# Side-chain swaps in a minibinder against MraZ

The starting design is an 83-residue, three-helix minibinder set against MraZ, a transcriptional regulator from Bacillota. All structures and outcomes here are computed predictions, and none has been tested by experiment.

Target: MFTGEYIHSFDNKGRVIIPSKFRDELGEVFYIGKGLDKCLFVYPIQTWEEFVGKLKNLSTFNKEERFFLRQFISGFTECSFDKQGRLLVPPNLREFSNLNEDVAIIGVIDKIEIWNKENWEAYSNSEEFDFDSIAEKMSDLGIGL

Starting binder: SEAEEREAEALAFLGEIREFPERGLEELERGEYDEEEKEELKERLREEAIVAFDVFLRSRRPSVFRSLMETLDLLVRTFRAAS

Predicted starting complex, target first:
Amino acid sequence: MFTGEYIHSFDNKGRVIIPSKFRDELGEVFYIGKGLDKCLFVYPIQTWEEFVGKLKNLSTFNKEERFFLRQFISGFTECSFDKQGRLLVPPNLREFSNLNEDVAIIGVIDKIEIWNKENWEAYSNSEEFDFDSIAEKMSDLGIGL
Amino acid sequence: SEAEEREAEALAFLGEIREFPERGLEELERGEYDEEEKEELKERLREEAIVAFDVFLRSRRPSVFRSLMETLDLLVRTFRAAS
Repeated sequence: MFTGEYIHSFDNKGRVIIPSKFRDELGEVFYIGKGLDKCLFVYPIQTWEEFVGKLKNLSTFNKEERFFLRQFISGFTECSFDKQGRLLVPPNLREFSNLNEDVAIIGVIDKIEIWNKENWEAYSNSEEFDFDSIAEKMSDLGIGL
Repeated sequence: SEAEEREAEALAFLGEIREFPERGLEELERGEYDEEEKEELKERLREEAIVAFDVFLRSRRPSVFRSLMETLDLLVRTFRAAS
């Protein structure tokens, strides 16, 4: 399980050190790709394989959702740490997430997220969560808020 | 810190909630529910969504919000599969 928030430097070669707590949980090989809100998602290999396996076995997605998920999945790539415990972020992912001087690395249960530090701080310091999105999901379940 | 422990507890609880719809989806795909059992499943999914939302309201942390949205997506998907 991944929890906590860490700030680390992003070097000029596109590498970031991942906290040892997270490295232990990620294992030797893992997957990285474009996440929501211009961040990166990082999954342990077993978690990623389970996720992909569930998508293959589910017929609950409409045509548009299936197309989106296929595009999402195809953007993930296998990755590993160097001997110093650093992750080399692929150039296209650096551009997507606007990674620079500092990055925020956060645990979200079954994965970690890597953010541009300023973007994470802006997101984190918002006093206004998207309650409209929550209400929409609750309404899809037949729950009025 | 205490705030970090409460956040970890909230995330852990949301993680436990996700196990229910995940199992439900697998069982639905295998045709393991009759119509009465599907209605019971849908009611339970609504209950879990309310609990998940309450967990978020008590913490109001950005990481917990992200986990809440993922949890609600899964609950909705399972609900649609049972409908």

Helices 2 and 3 make most of the contact. Binder F53, F56 and F65 cover a hydrophobic patch around target F129, F131 and I134, while binder D73 and R80 form salt bridges with target K137 and D140. Below, target residues are marked "target" or "MraZ"; all others belong to the binder.

1. With E22->Y and F56->V, predicted binding is weaker, and the starting design remains the current lead. E22 pairs with target K54, and F56 covers target F129, F131 and I134. Losing a charge and a ring could cost both interactions, but the mutant cannot be placed reliably, so its contacts are unknown.

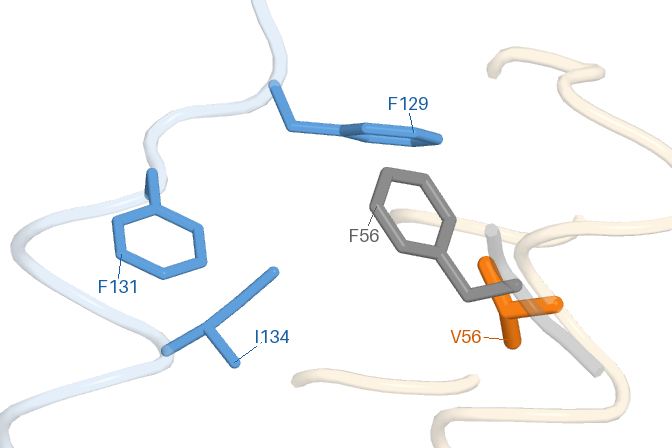
F56->V beside target F129, F131 and I134, with the old side chain gray, the new one orange and target residues blue. Throughout, dashed lines are the polar contacts of just the one model drawn; the text goes by what most predictions agree on, which may be fewer bonds.

2. Swapping E48->K, R58->W and F65->Y improves the modelled interface, and this mutant becomes the current lead. On helix 2, R58 has no stable partner, whereas W58 lies against target L36, F41, F68 and F72, a nonpolar surface that plausibly suits an indole. K48 grazes target T60, and Y65 keeps target F129 and I134 but leaves D130 of MraZ. The whole binder also shifts, so no single swap can take the credit.

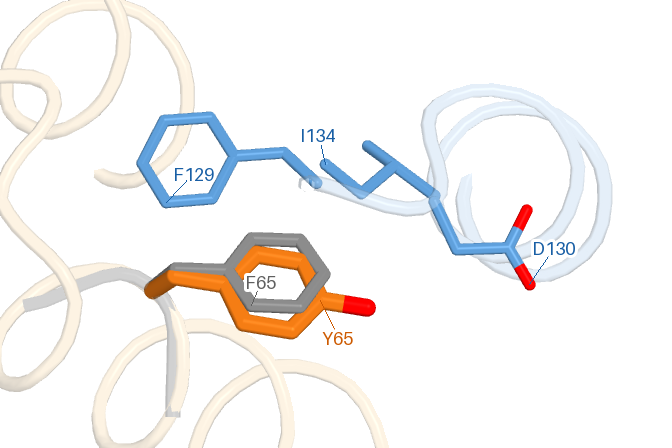
F65->Y near target F129, D130 and I134, with the old binder laid onto the new pose.

3. The mutant carrying L57->R and F79->Y scores far above the current lead and replaces it. Position 57 on helix 2 trades hydrophobic contact with target F131 for a salt bridge to target D110, despite the positive target K111 nearby. Y79 rests on target L141 as F79 does. The new charge pair is the likelier cause, although it is not tested alone.

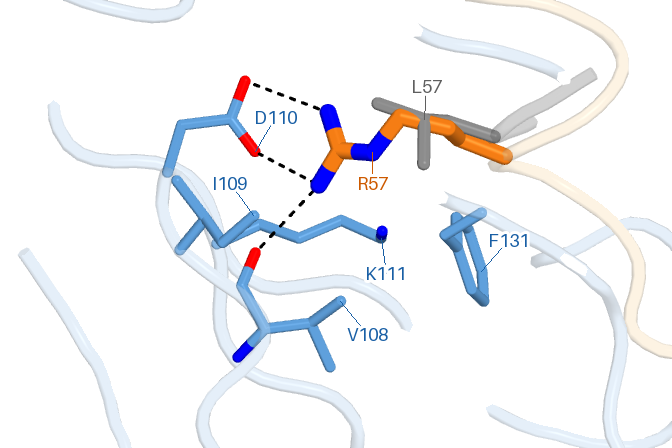
L57->R among target V108, I109, D110, K111 and F131.

4. Together, L68->V and L75->M are predicted to be helpful, and both are carried forward. On helix 3, the shorter V68 nearly loses touch with target I134, while M75 retains leucine's contact with target L141. These contacts hardly explain the gain, which may arise elsewhere: S59 now hydrogen-bonds to target D37, and L72 reaches target I134.

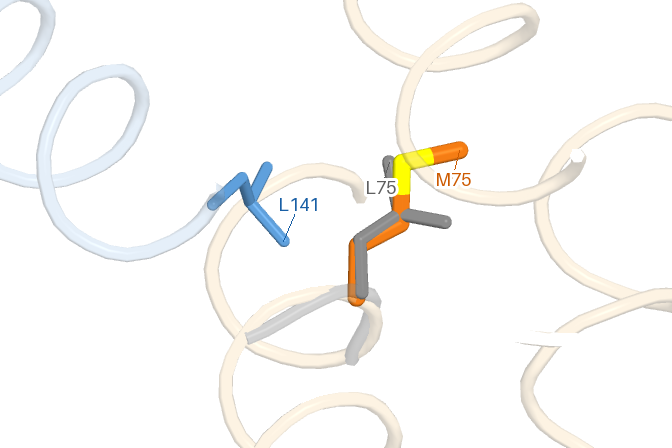
L75->M beside target L141.

5. W58->Y with P62->M ranks far worse than the current lead. W58 sits among target L36, F41, F51, L69 and F72, but Y58 lies against target V108, I109 and F131. M62 keeps proline's contact with target F129. The smaller, more polar phenol may be a poor filler for the tryptophan's pocket.

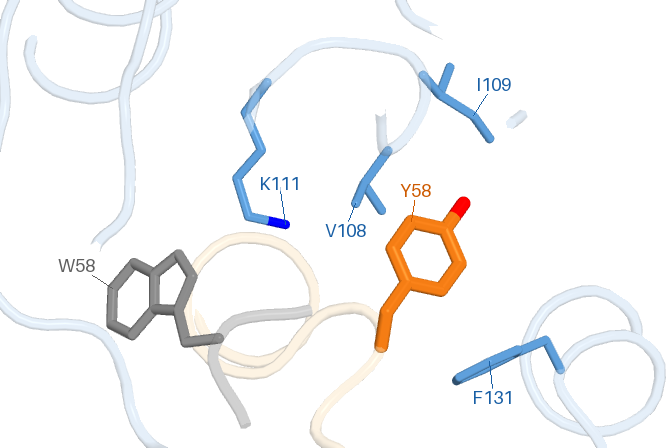
W58->Y with target V108, I109, K111 and F131, the old binder laid onto the new pose.

6. After R46->K and R57->G, predicted binding is much weaker. K46 preserves the contacts with target L141 and I143. G57, however, gives up the salt bridge to target D110 and hydrogen bonds to target V108 and K111. That loss probably matters most, and glycine may also loosen helix 2.

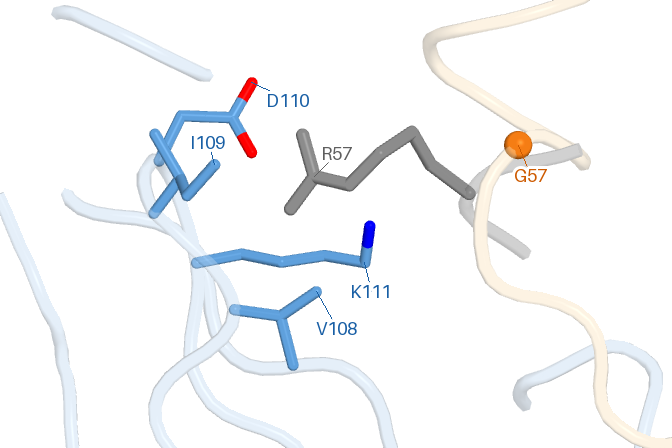
R57->G beside target V108, I109, D110 and K111.

7. The helix 1 swaps A3->I and F13->S make the modelled interface deteriorate sharply. I3 loses alanine's contact with target K38. F13 lies across target E65, F68 and L69, whereas S13 only brushes target E64, presumably leaving hydrophobic surface uncovered.

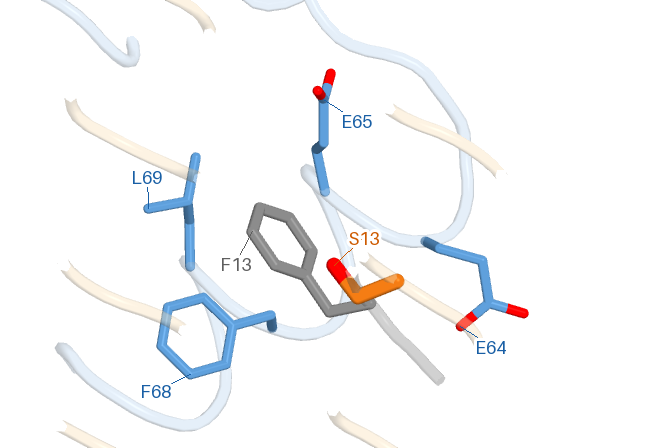
F13->S with target E64, E65, F68 and L69.

8. A mutant with A49->M and V51->M scores far below the current lead. M49 presses on target M138 and I143, which alanine only skims, and M51 adds target K54 and L55 to valine's partners. Meanwhile, F56 leaves target F129 and F131. Extra bulk on helix 2 seems to displace existing packing.

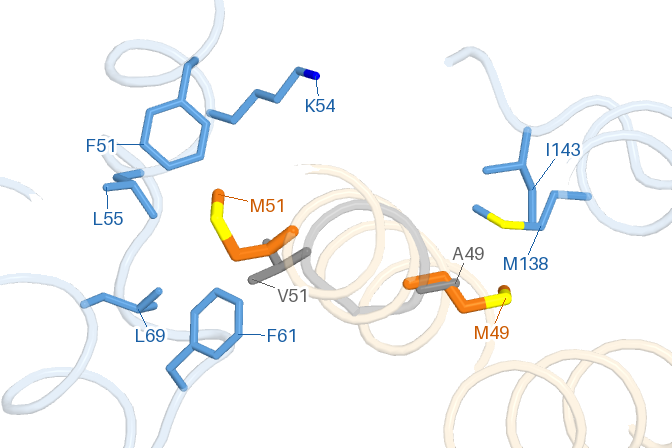
V51->M and A49->M with target F51, K54, L55, F61, L69, M138 and I143.

9. Combining W58->R with V76->I is predicted to be very harmful. Of the tryptophan's hydrophobic partners, R58 keeps only target F41, while I76 meets the same residues as valine. A flexible, charged side chain is probably a poor substitute for a broad ring in this pocket.

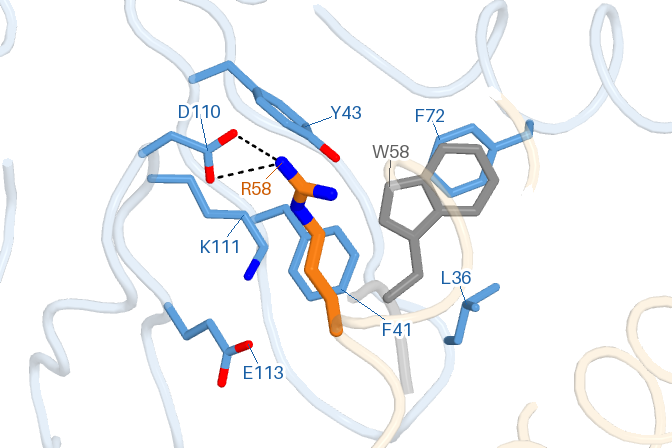
W58->R among target L36, F41, Y43, F72, D110, K111 and E113.

10. With V55->F and V68->M, the design ranks much worse. Both valines touch the target only lightly, whereas F55 engages target L36, F51, F68 and F72, and M68 settles on target I134. However, A10 loses target F68 and F53 loses target F131, suggesting that the larger residues crowd their neighbours.

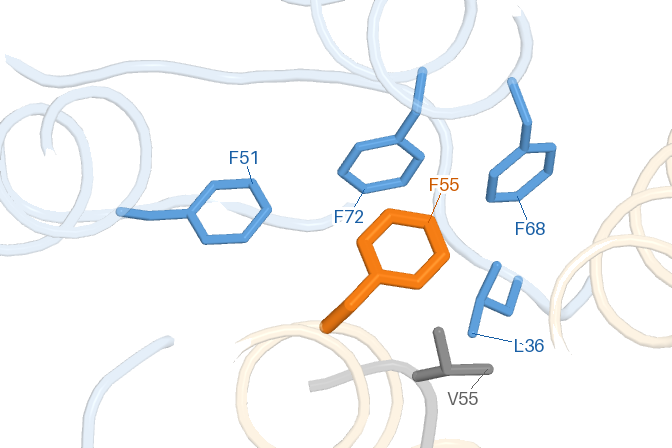
V55->F against target L36, F51, F68 and F72.

11. R6->W and F56->M give far weaker predicted binding. W6 gains hydrophobic partners, including target L36, F68 and F72, but lacks arginine's hydrogen bond to the backbone of target G35. M56 holds target F129 and I134 but misses target F131. Either loss could outweigh the added packing.

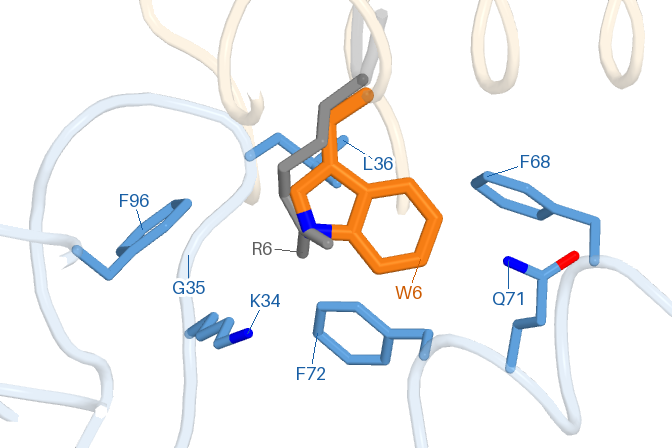
R6->W with target K34, G35, L36, F68, Q71, F72 and F96.

12. The loop swaps S59->K and R60->H score far below the current lead. S59 hydrogen-bonds to target D37, while R60 pairs with target E113 and lies along target W115, W120 and Y123. Both replacements instead make backbone hydrogen bonds to target Y123, and H60 touches target F41. These apparently cannot replace the links to the two acids.

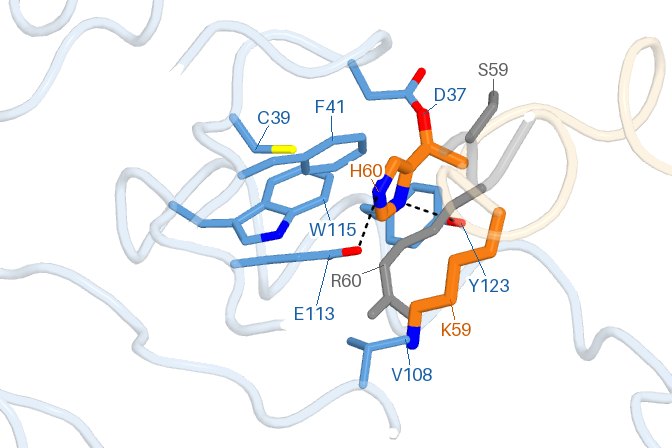
R60->H and S59->K with target D37, C39, F41, V108, E113, W115 and Y123.

13. Under V55->R and R57->G, the modelled interface deteriorates greatly. R55 exchanges light contact with target L36 and F68 for target F72, bringing a charge to a nonpolar surface. G57 again forfeits the salt bridge to target D110. Both glycine mutants point to a role for R57, though each carries a second swap.

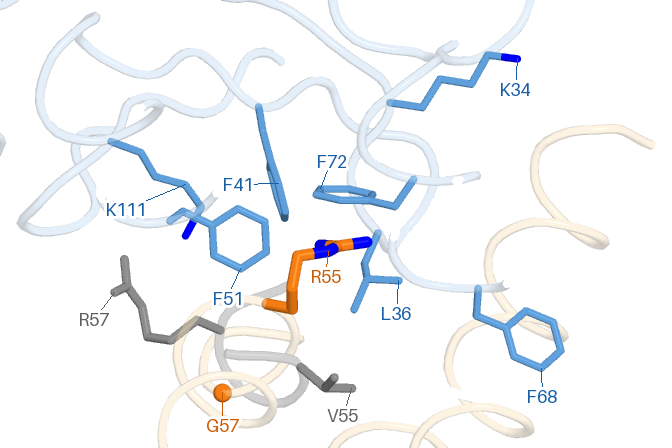
R57->G and V55->R with target K34, L36, F41, F51, F68, F72 and K111.

14. E2->P plus R61->Y ranks far worse. P2 keeps target F96 but loses the salt bridge to target K34. In the loop, Y61 packs against target L36 and D37 and makes a backbone hydrogen bond to the latter, in place of arginine's salt bridge. The missing charge pairs are a plausible cause.

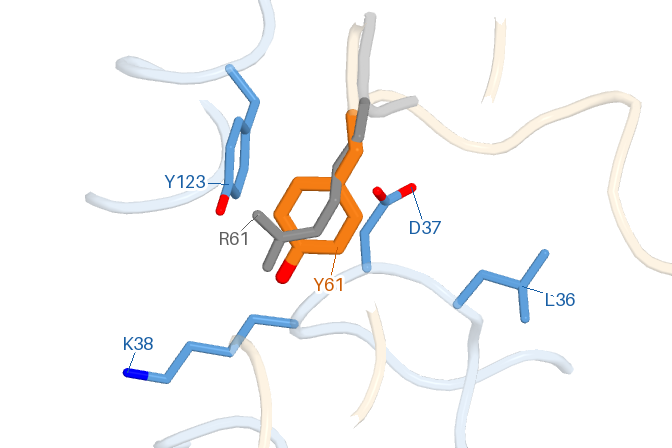
R61->Y near target L36, D37, K38 and Y123.

15. The pair D54->M and V76->W is predicted to be strongly harmful. M54 replaces a salt bridge to target K54 with packing around that lysine. V76 touches target K137, D140 and L141, but W76 retains only the aspartate, so it may be too large for the site.

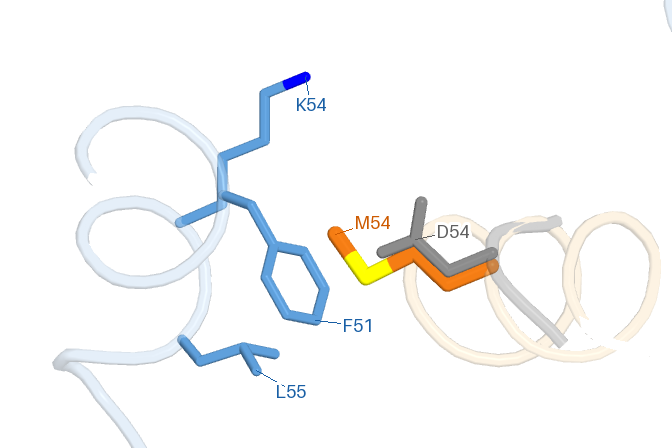
D54->M beside target F51, K54 and L55.

16. For A10->H with M75->L, predicted binding is much weaker. H10 adds target L36 to alanine's contact with target F68, while I17 loses target F61 and E65, perhaps because histidine pushes helix 1 outward. L75 still touches target L141, but it undoes half of mutant 4 and may contribute.

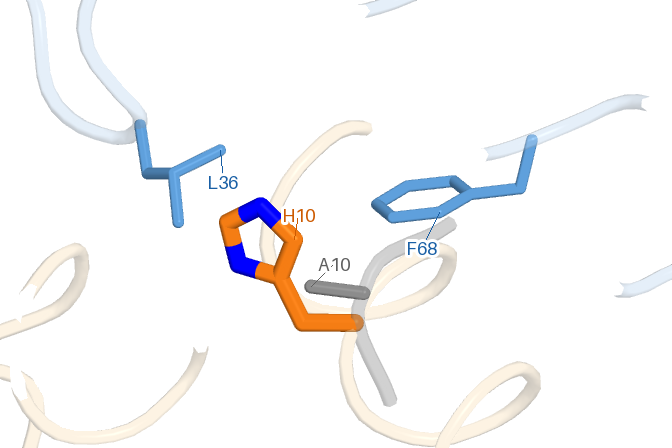
A10->H against target L36 and F68.

17. With E2->R and I50->F, the mutant scores far below the current lead. R2 finds a salt bridge to target E95 but turns attraction to target K34 into likely repulsion. F50 contacts target I143, as isoleucine does. The charge reversal is the more visible explanation, though the ring's bulk may also matter.

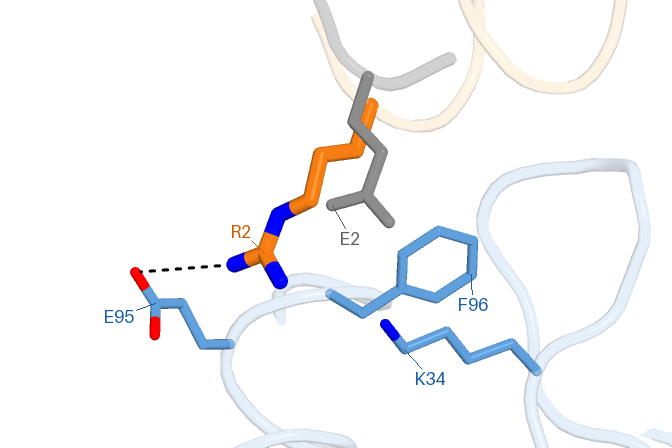
E2->R with target K34, E95 and F96.

The best design overall is mutant 4, which carries E48->K, L57->R, R58->W, F65->Y, L68->V, L75->M and F79->Y. It ranks far better than the start, and its interface is predicted with confidence.

Final binder: SEAEEREAEALAFLGEIREFPERGLEELERGEYDEEEKEELKERLREKAIVAFDVFRWSRRPSVYRSVMETLDLMVRTYRAAS

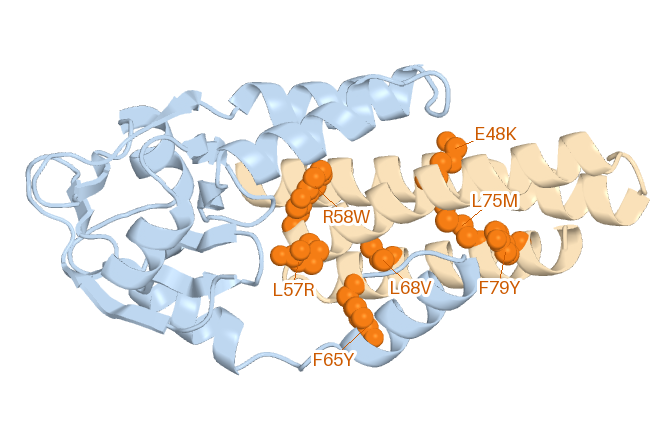
The final complex, with MraZ pale blue, the binder pale orange and side chains that differ from the start as orange spheres.

Because every mutant combines swaps, preferences at single positions remain inferences. The predictions favor a hydrophobic centre: tryptophan at 58 in the pocket around target F41 and F72, phenylalanines at 53 and 56 over target F131 and I134, and another at 13 against target F68 and L69. Around it they favor complementary charges, with R57, R60 and R61 facing target D110, E113 and D37, and E2 and D54 facing target K34 and K54, supported by hydrogen bonds from R6 and S59. They disfavor shrinking the aromatic anchors, removing or reversing those charges, and enlarging the compact residues at 10, 49, 51, 55 and 76, even where a larger side chain makes new contacts.